Minibinder design against Weissella RNA polymerase subunit sigma-70

Target sequence: MLSILEQEKELDVKQKQKNVKEFFEKELPIIMIRAHTSYIDLESPLIDDMPKVKHNDNTTDTKLTVYMQSKIWLSQILEAMQAVPERPRAFLKYQYLQRLKWLEIEDITGYSSRSGLHFLNQGFISFANAFVDIYDFRAWLN

Starting binder: NELRRLLEELKHQPLTAAERSERFDAFMREVAAELREGQSPEERMEIIDEFVEFFVVYIEQRGNQ

Folding the sequences together gives this model.
Amino acid sequence: MLSILEQEKELDVKQKQKNVKEFFEKELPIIMIRAHTSYIDLESPLIDDMPKVKHNDNTTDTKLTVYMQSKIWLSQILEAMQAVPERPRAFLKYQYLQRLKWLEIEDITGYSSRSGLHFLNQGFISFANAFVDIYDFRAWLN
Amino acid sequence: NELRRLLEELKHQPLTAAERSERFDAFMREVAAELREGQSPEERMEIIDEFVEFFVVYIEQRGNQ
Repeated sequence: MLSILEQEKELDVKQKQKNVKEFFEKELPIIMIRAHTSYIDLESPLIDDMPKVKHNDNTTDTKLTVYMQSKIWLSQILEAMQAVPERPRAFLKYQYLQRLKWLEIEDITGYSSRSGLHFLNQGFISFANAFVDIYDFRAWLN
Repeated sequence: NELRRLLEELKHQPLTAAERSERFDAFMREVAAELREGQSPEERMEIIDEFVEFFVVYIEQRGNQ
């Protein structure tokens, strides 16, 4: 049992990095959009002929649930980032929150894109370890 | 309150990319500090609302400069 768990942790590292990178690239932007109040705004014309409740209210309830869930996830993402060591944390912030290009990051930090990628990879693992209770970035063992 | 002040500071001036980055850093530190204070779920959501608004303003300024 313990040896198997230890082996799973070792095999997870490369896949964990990949999964965290995909999370920051693909899921985080969606979470940010859904956490904004504009996501739940109703933009349709509001006239007496509004669609009736039976399936539009279900859609509205679904959007509100996603909105609230997205804000909870974002809170947890920000807390997990604070647990990441300072240098890797800064690169996660530059790349995925501030959306800087590598030239801009190099100008700010003096580090090459190769060094920056190294810090990002360290950040991915640290982030995953801090975030494990909410989202499992372990390898997708197929 | 402190998050709102930082948001208003972001809004008021044309900023260089370095200055925007410093403002983003300051805002992130304040968010982290407030989240660590054991806030209620409602207070946490208010913090996140401020962060999302800050982020939107930041992205708009980046695209305009």

The binder's second and third helices face a mostly helical site on the target. It combines nonpolar residues (Met32, Leu74, Leu78, Leu97) with charged ones (Lys71, Glu79, Lys93, Glu104) and includes a loop from Arg99 to Lys101. All structures and outcomes here are computed, each effect coming from a comparison of predicted interfaces, not from measurement.

Step 1. V31L and M45L replace binder Val31, which grazes target Leu78, and Met45, which rests on target Lys71 and Ile72. The pair ranks better and becomes the working design. Leu31 still only grazes Leu78, Leu45 keeps Lys71 alone, and binder Phe51 now reaches target Leu97. Nonpolar packing may be tighter, but neither substitution can be credited separately.

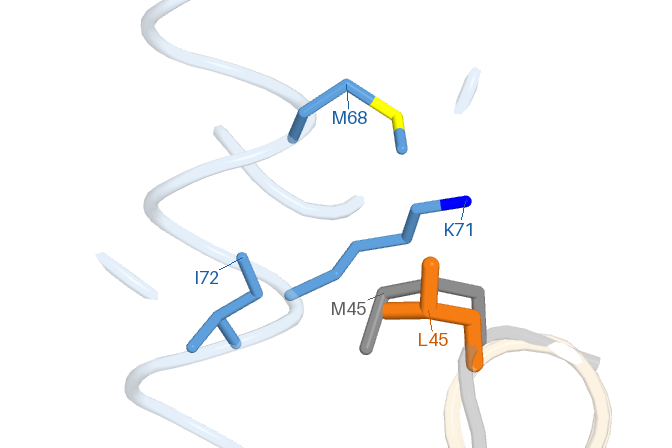
M45L beside target Met68, Lys71 and Ile72, with the old side chain gray, the new one orange and target residues blue. These views use one predicted model apiece and draw its polar contacts as dashes; the text counts only contacts that most of the models share.

Step 2. S21L removes a serine hydrogen-bonded to target Gln98, while L35Y enlarges a leucine brushing target Ser75 and Leu78. The calculation strongly disfavors this variant. Tyr35 meets target Glu79, but Leu21 cannot make the hydrogen bond. The binder shifts, and its Phe24, Ala32 and Phe51 lose packing, perhaps through the missing bond or the added bulk.

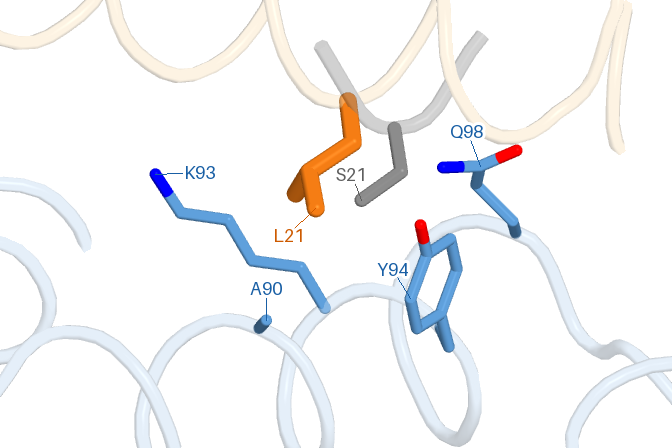
S21L near target Lys93, Tyr94 and Gln98, with the old binder overlaid on the new pose.

Step 3. F51Y adds a hydroxyl to the ring lying against target Met32, Leu74, Leu78 and Leu97. R62W replaces an arginine that bonds to the backbone of target Arg99, lies along Leu100 and pairs with Glu104. The result ranks far worse, with no reliable placement of the binder. Burying a hydroxyl and losing a salt bridge are both plausible costs.

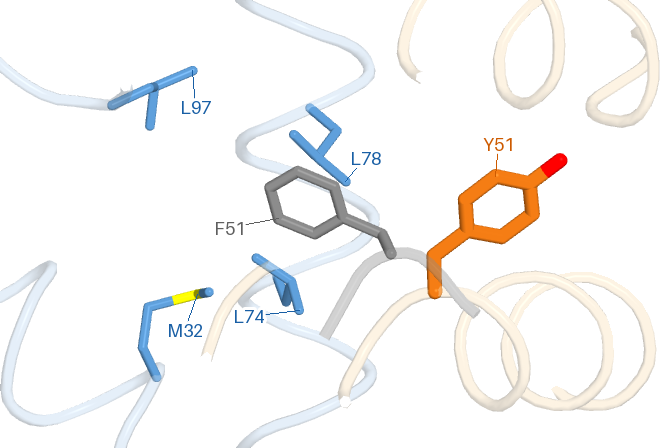
F51Y among target Met32, Leu74, Leu78 and Leu97.

Step 4. M28L changes a methionine in light contact with target Leu78, Lys93 and Leu97, and F51L shrinks the ring in the nonpolar patch. Together they are heavily disfavored. Leu28 packs against Lys93, but Leu51 holds only Leu78, and binder Phe24, Ala32 and Phe55 lose contacts. Leucine is probably too small to span the patch.

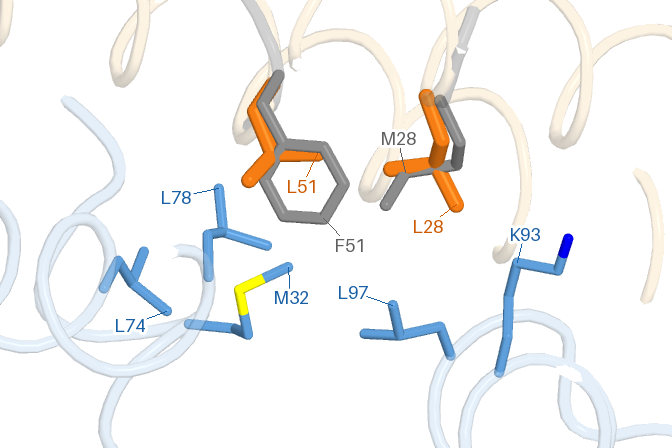
F51L and M28L with target Met32, Leu74, Leu78, Lys93 and Leu97.

Step 5. M28F puts a ring in place of the same loosely fitting methionine, and F55R replaces a ring resting on target Met32 and Leu97. The calculation favors the pair, and both join the working design. Phe28 lies against target Arg89, Lys93 and Leu97. Arg55 keeps the old packing and bonds to the Leu97 backbone, despite the like charge of target Arg99 nearby. Fuller packing, the new bond or both may explain the gain.

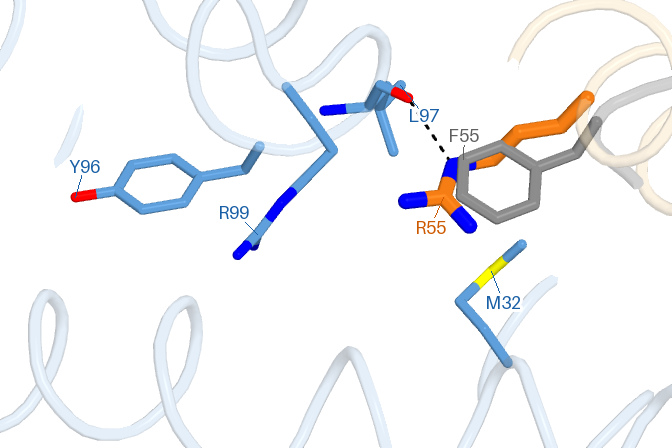
F55R beside target Met32, Tyr96, Leu97 and Arg99.

Step 6. D25Q neutralizes the aspartate paired with target Lys93, and R55V shortens the arginine on target Met32 and Leu97. The variant ranks much worse and has no dependable pose. Glutamine cannot form the salt bridge, and valine offers neither reach nor a side-chain hydrogen bond, so either could be responsible.

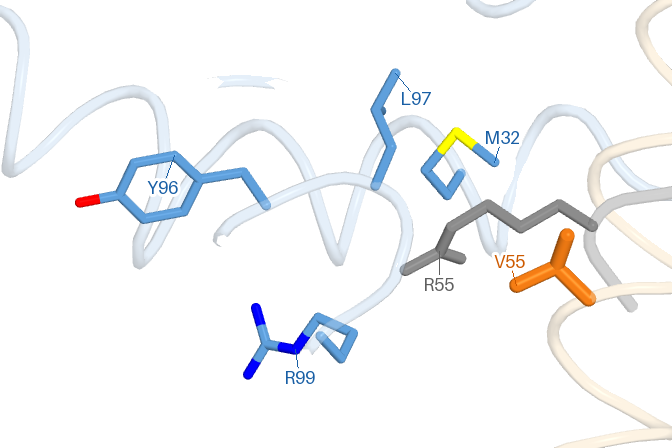
R55V overlaid on the earlier pose, with target Met32, Leu97 and Arg99.

Step 7. R44I replaces an arginine that bonds to target Ser75 and pairs with Glu79, while R62A truncates the one at the target loop and Glu104. This is strongly disfavored. The model cannot place the binder with confidence, plausibly because salt bridges disappear at both ends of the third helix.

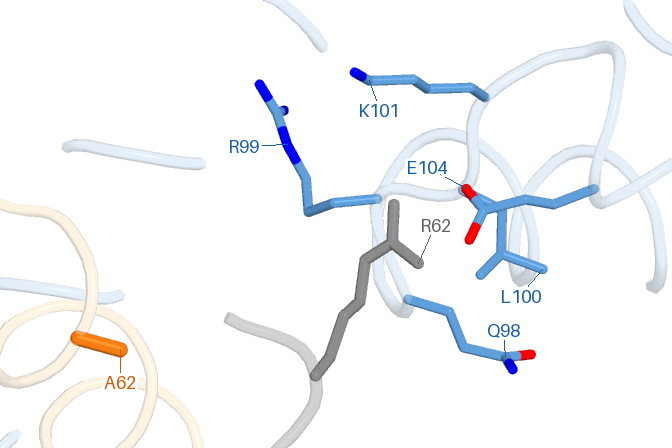
R62A overlaid on the earlier pose, with target Arg99, Leu100 and Glu104.

Step 8. F28Q puts an amide in place of the ring on target Arg89, Lys93 and Leu97, and V52W enlarges a valine set against target Ala35 and His36. The ranking is far worse, and the pose is uncertain. Glutamine likely gives up nonpolar packing, while tryptophan may not fit.

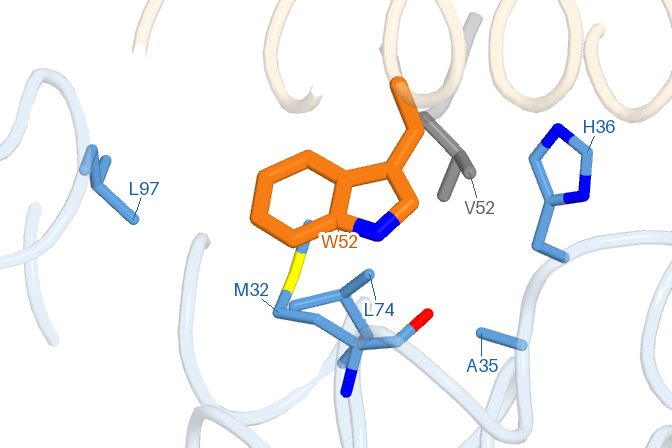
V52W overlaid on the earlier pose, with target Met32, Ala35 and His36.

Step 9. D49R reverses the charge paired with target Lys71, and Y58H replaces a tyrosine that packs against and hydrogen-bonds to target Gln98. The calculation disfavors them by a wide margin. Arg49 hardly meets Lys71, which probably repels it, and His58 keeps the packing without the bond. New contacts from binder Leu45 and Arg55 do not compensate.

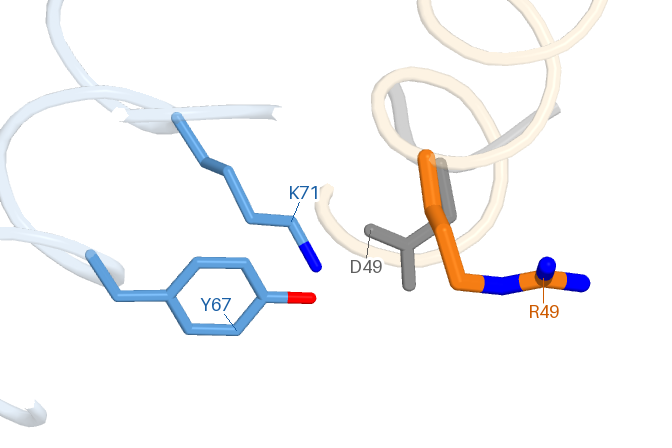
D49R beside target Tyr67 and Lys71.

Step 10. A32S adds a hydroxyl to the alanine against target Gln82, while R44E makes an acid of the arginine at target Ser75 and Glu79. The variant ranks far below the working design, with no trustworthy pose. Repulsion from Glu79 is a likely cause, though the serine may contribute.

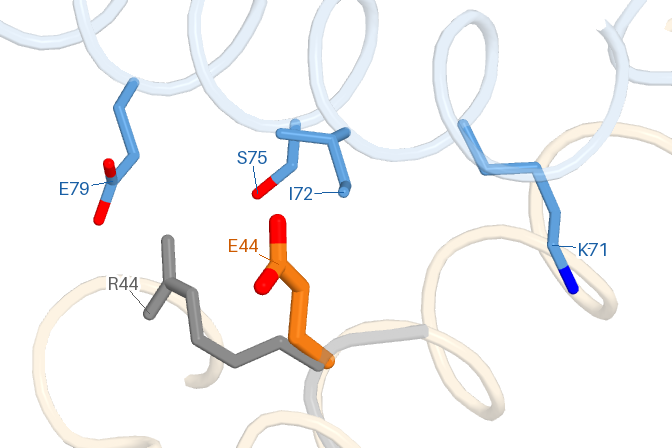
R44E overlaid on the earlier pose, with target Ser75 and Glu79.

Step 11. F24Y adds a hydroxyl to the ring on target Lys93, Leu97 and Gln98, and D25N removes the charge paired with Lys93. The pair is sharply disfavored. Both positions let go of Lys93, with Asn25 bonding to Gln98 instead, and binder Phe28 trades target Arg89 for Leu78. The hold on Lys93 appears to matter.

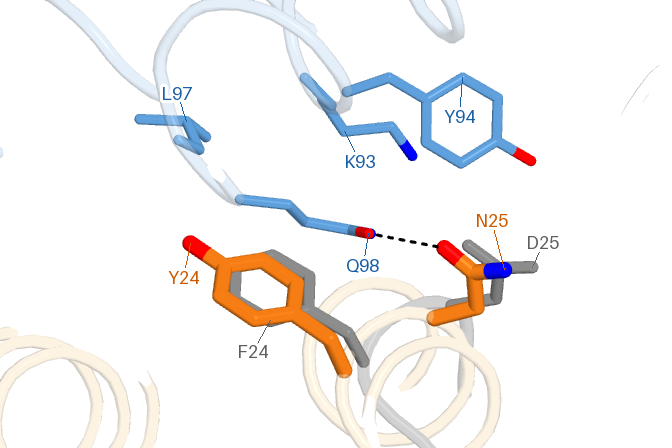
F24Y and D25N with target Lys93, Tyr94, Leu97 and Gln98.

Step 12. F24V and F28V shrink the neighboring rings that share target Lys93 and Leu97. The design ranks much worse, and no pose is predicted with confidence. Valines probably cover too little of this surface, and their branching suits a helix poorly.

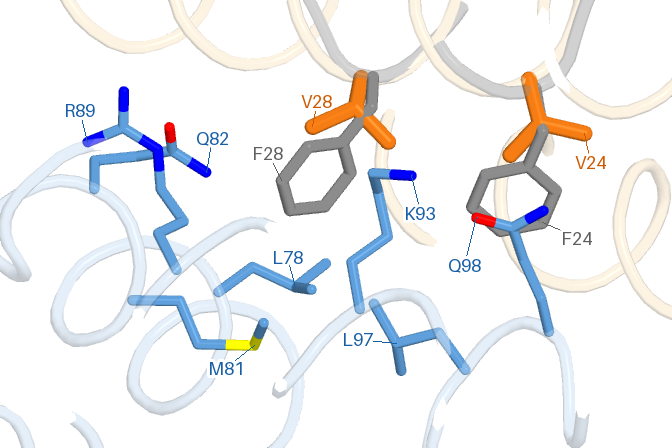
F24V and F28V overlaid on the earlier pose, with target Arg89, Lys93, Leu97 and Gln98.

Step 13. L45V shortens the leucine on target Lys71, and R62Y replaces the arginine linking the target loop and Glu104. The calculation strongly disfavors the result. Val45 still meets Lys71, but Tyr62 finds no lasting partner, making it the likelier cause. Binder Phe24 and Phe28 also lose target Lys93 and Arg89, respectively.

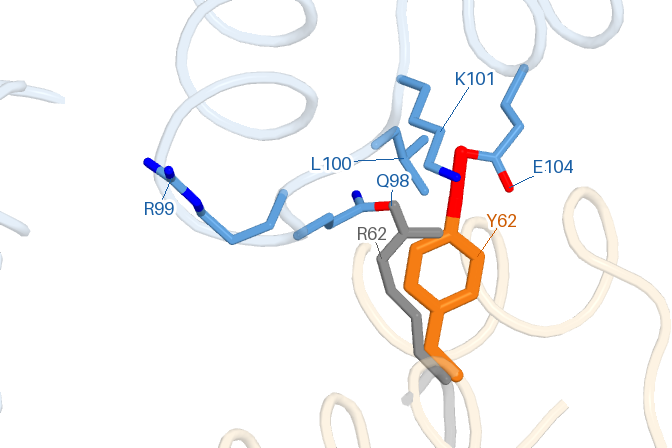
R62Y near target Arg99, Leu100 and Glu104.

Step 14. S21Q lengthens the residue bonded to target Gln98, while F28E puts an acid in place of the ring on target Arg89, Lys93 and Leu97. These rank far worse. Gln21 keeps the bond and reaches target Ile108, and Glu28 pairs with Lys93. However, position 28 loses Arg89 and Leu97, and binder Arg62 loses its backbone bond. A salt bridge seems a poor trade for the ring's packing.

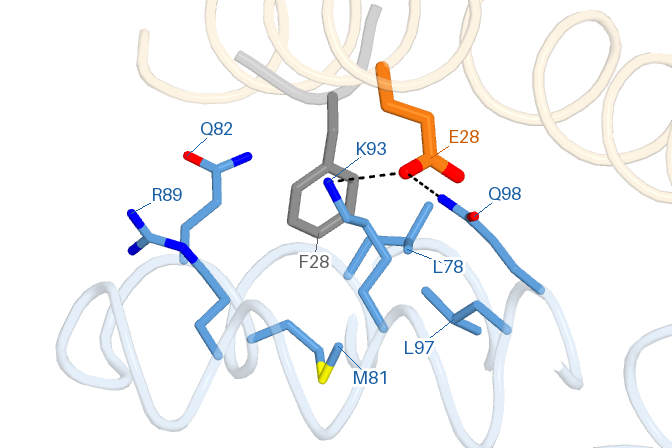
F28E among target Leu78, Arg89, Lys93 and Leu97.

Step 15. F28H sets a smaller, polar ring at the position facing target Arg89, Lys93 and Leu97, and R62Y removes the partner of target Glu104. The combination is heavily disfavored, and the binder's placement is unclear. Weaker nonpolar packing and the missing charge could both contribute.

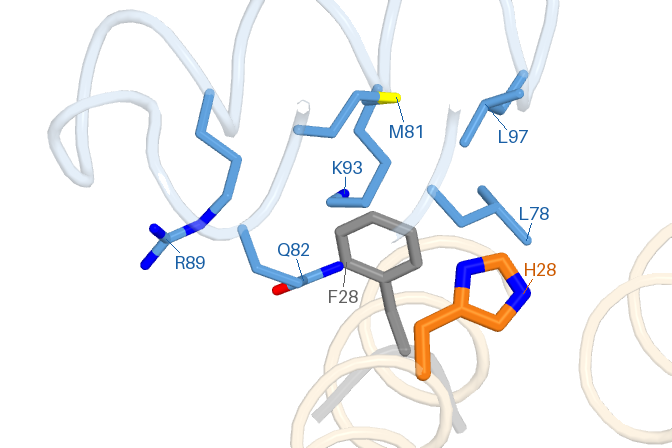
F28H overlaid on the earlier pose, with target Arg89, Lys93 and Leu97.

Step 16. V52A trims the valine against target Ala35 and His36, while R62Y again replaces the arginine at the target loop. The ranking falls far below that of the working design. Ala52 retains only His36, Tyr62 has no stable contact, and the binder's rings at 24 and 28 slip as in step 13. The recurrence of R62Y points to the lost arginine without isolating it.

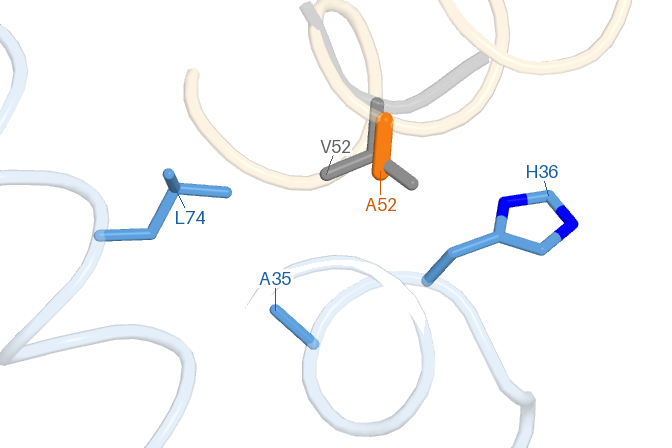
V52A beside target Ala35, His36 and Leu74.

Step 17. L31W enlarges the leucine grazing target Leu78, and R55Y replaces the arginine on target Met32 and Leu97. The variant ranks much worse. Trp31 packs against Leu78, and Tyr55 preserves both the packing and the backbone bond. Yet binder Phe24 loses target Lys93, and Phe28 leaves Arg89 and Leu97 for Leu78 and Gln82. The tryptophan may be crowding its neighbors.

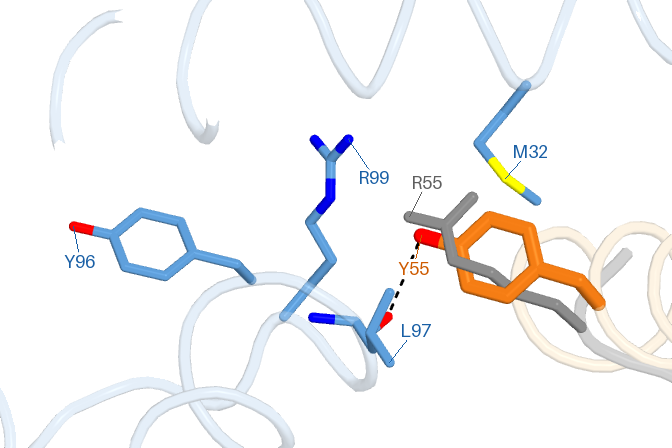
R55Y beside target Met32, Tyr96, Leu97 and Arg99.

The best design is that of step 5, carrying M28F, V31L, M45L and F55R. It ranks far better than the start, and its predicted interface is confident.

Final binder: NELRRLLEELKHQPLTAAERSERFDAFFRELAAELREGQSPEERLEIIDEFVEFRVVYIEQRGNQ

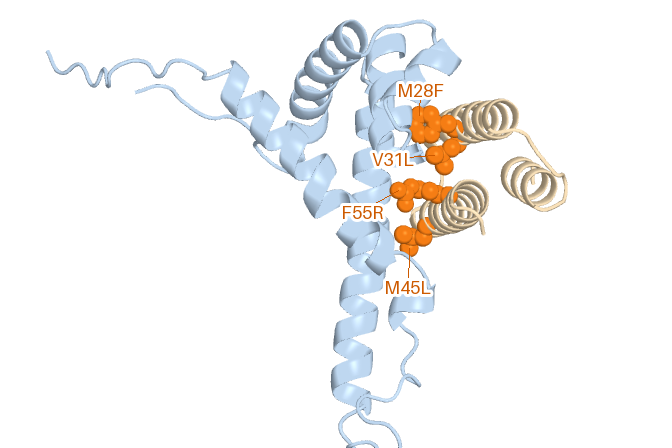
The final complex, with the target pale blue, the binder pale orange and side chains that differ from the start as orange spheres.

The predictions favor a nonpolar center with matched charges around it, though paired substitutions leave each position's role an inference. Phenylalanines at binder positions 24, 28 and 51 cover target Leu97 and the surface from Arg89 and Lys93 to Met32, Leu74 and Leu78. Leucines suit positions 31 and 45, as valine does position 52. Arginine at 55 combines packing with a bond to the target backbone.

Around this center, the favored design pairs binder Asp25 and Asp49 with target Lys93 and Lys71, and binder Arg44 and Arg62 with target Glu79 and Glu104. Binder Ser21 and Tyr58 hydrogen-bond to target Gln98. The calculation argues against removing or reversing these charges, making the central rings smaller or more polar, and placing tryptophan at 31 or 52, even when a new contact results.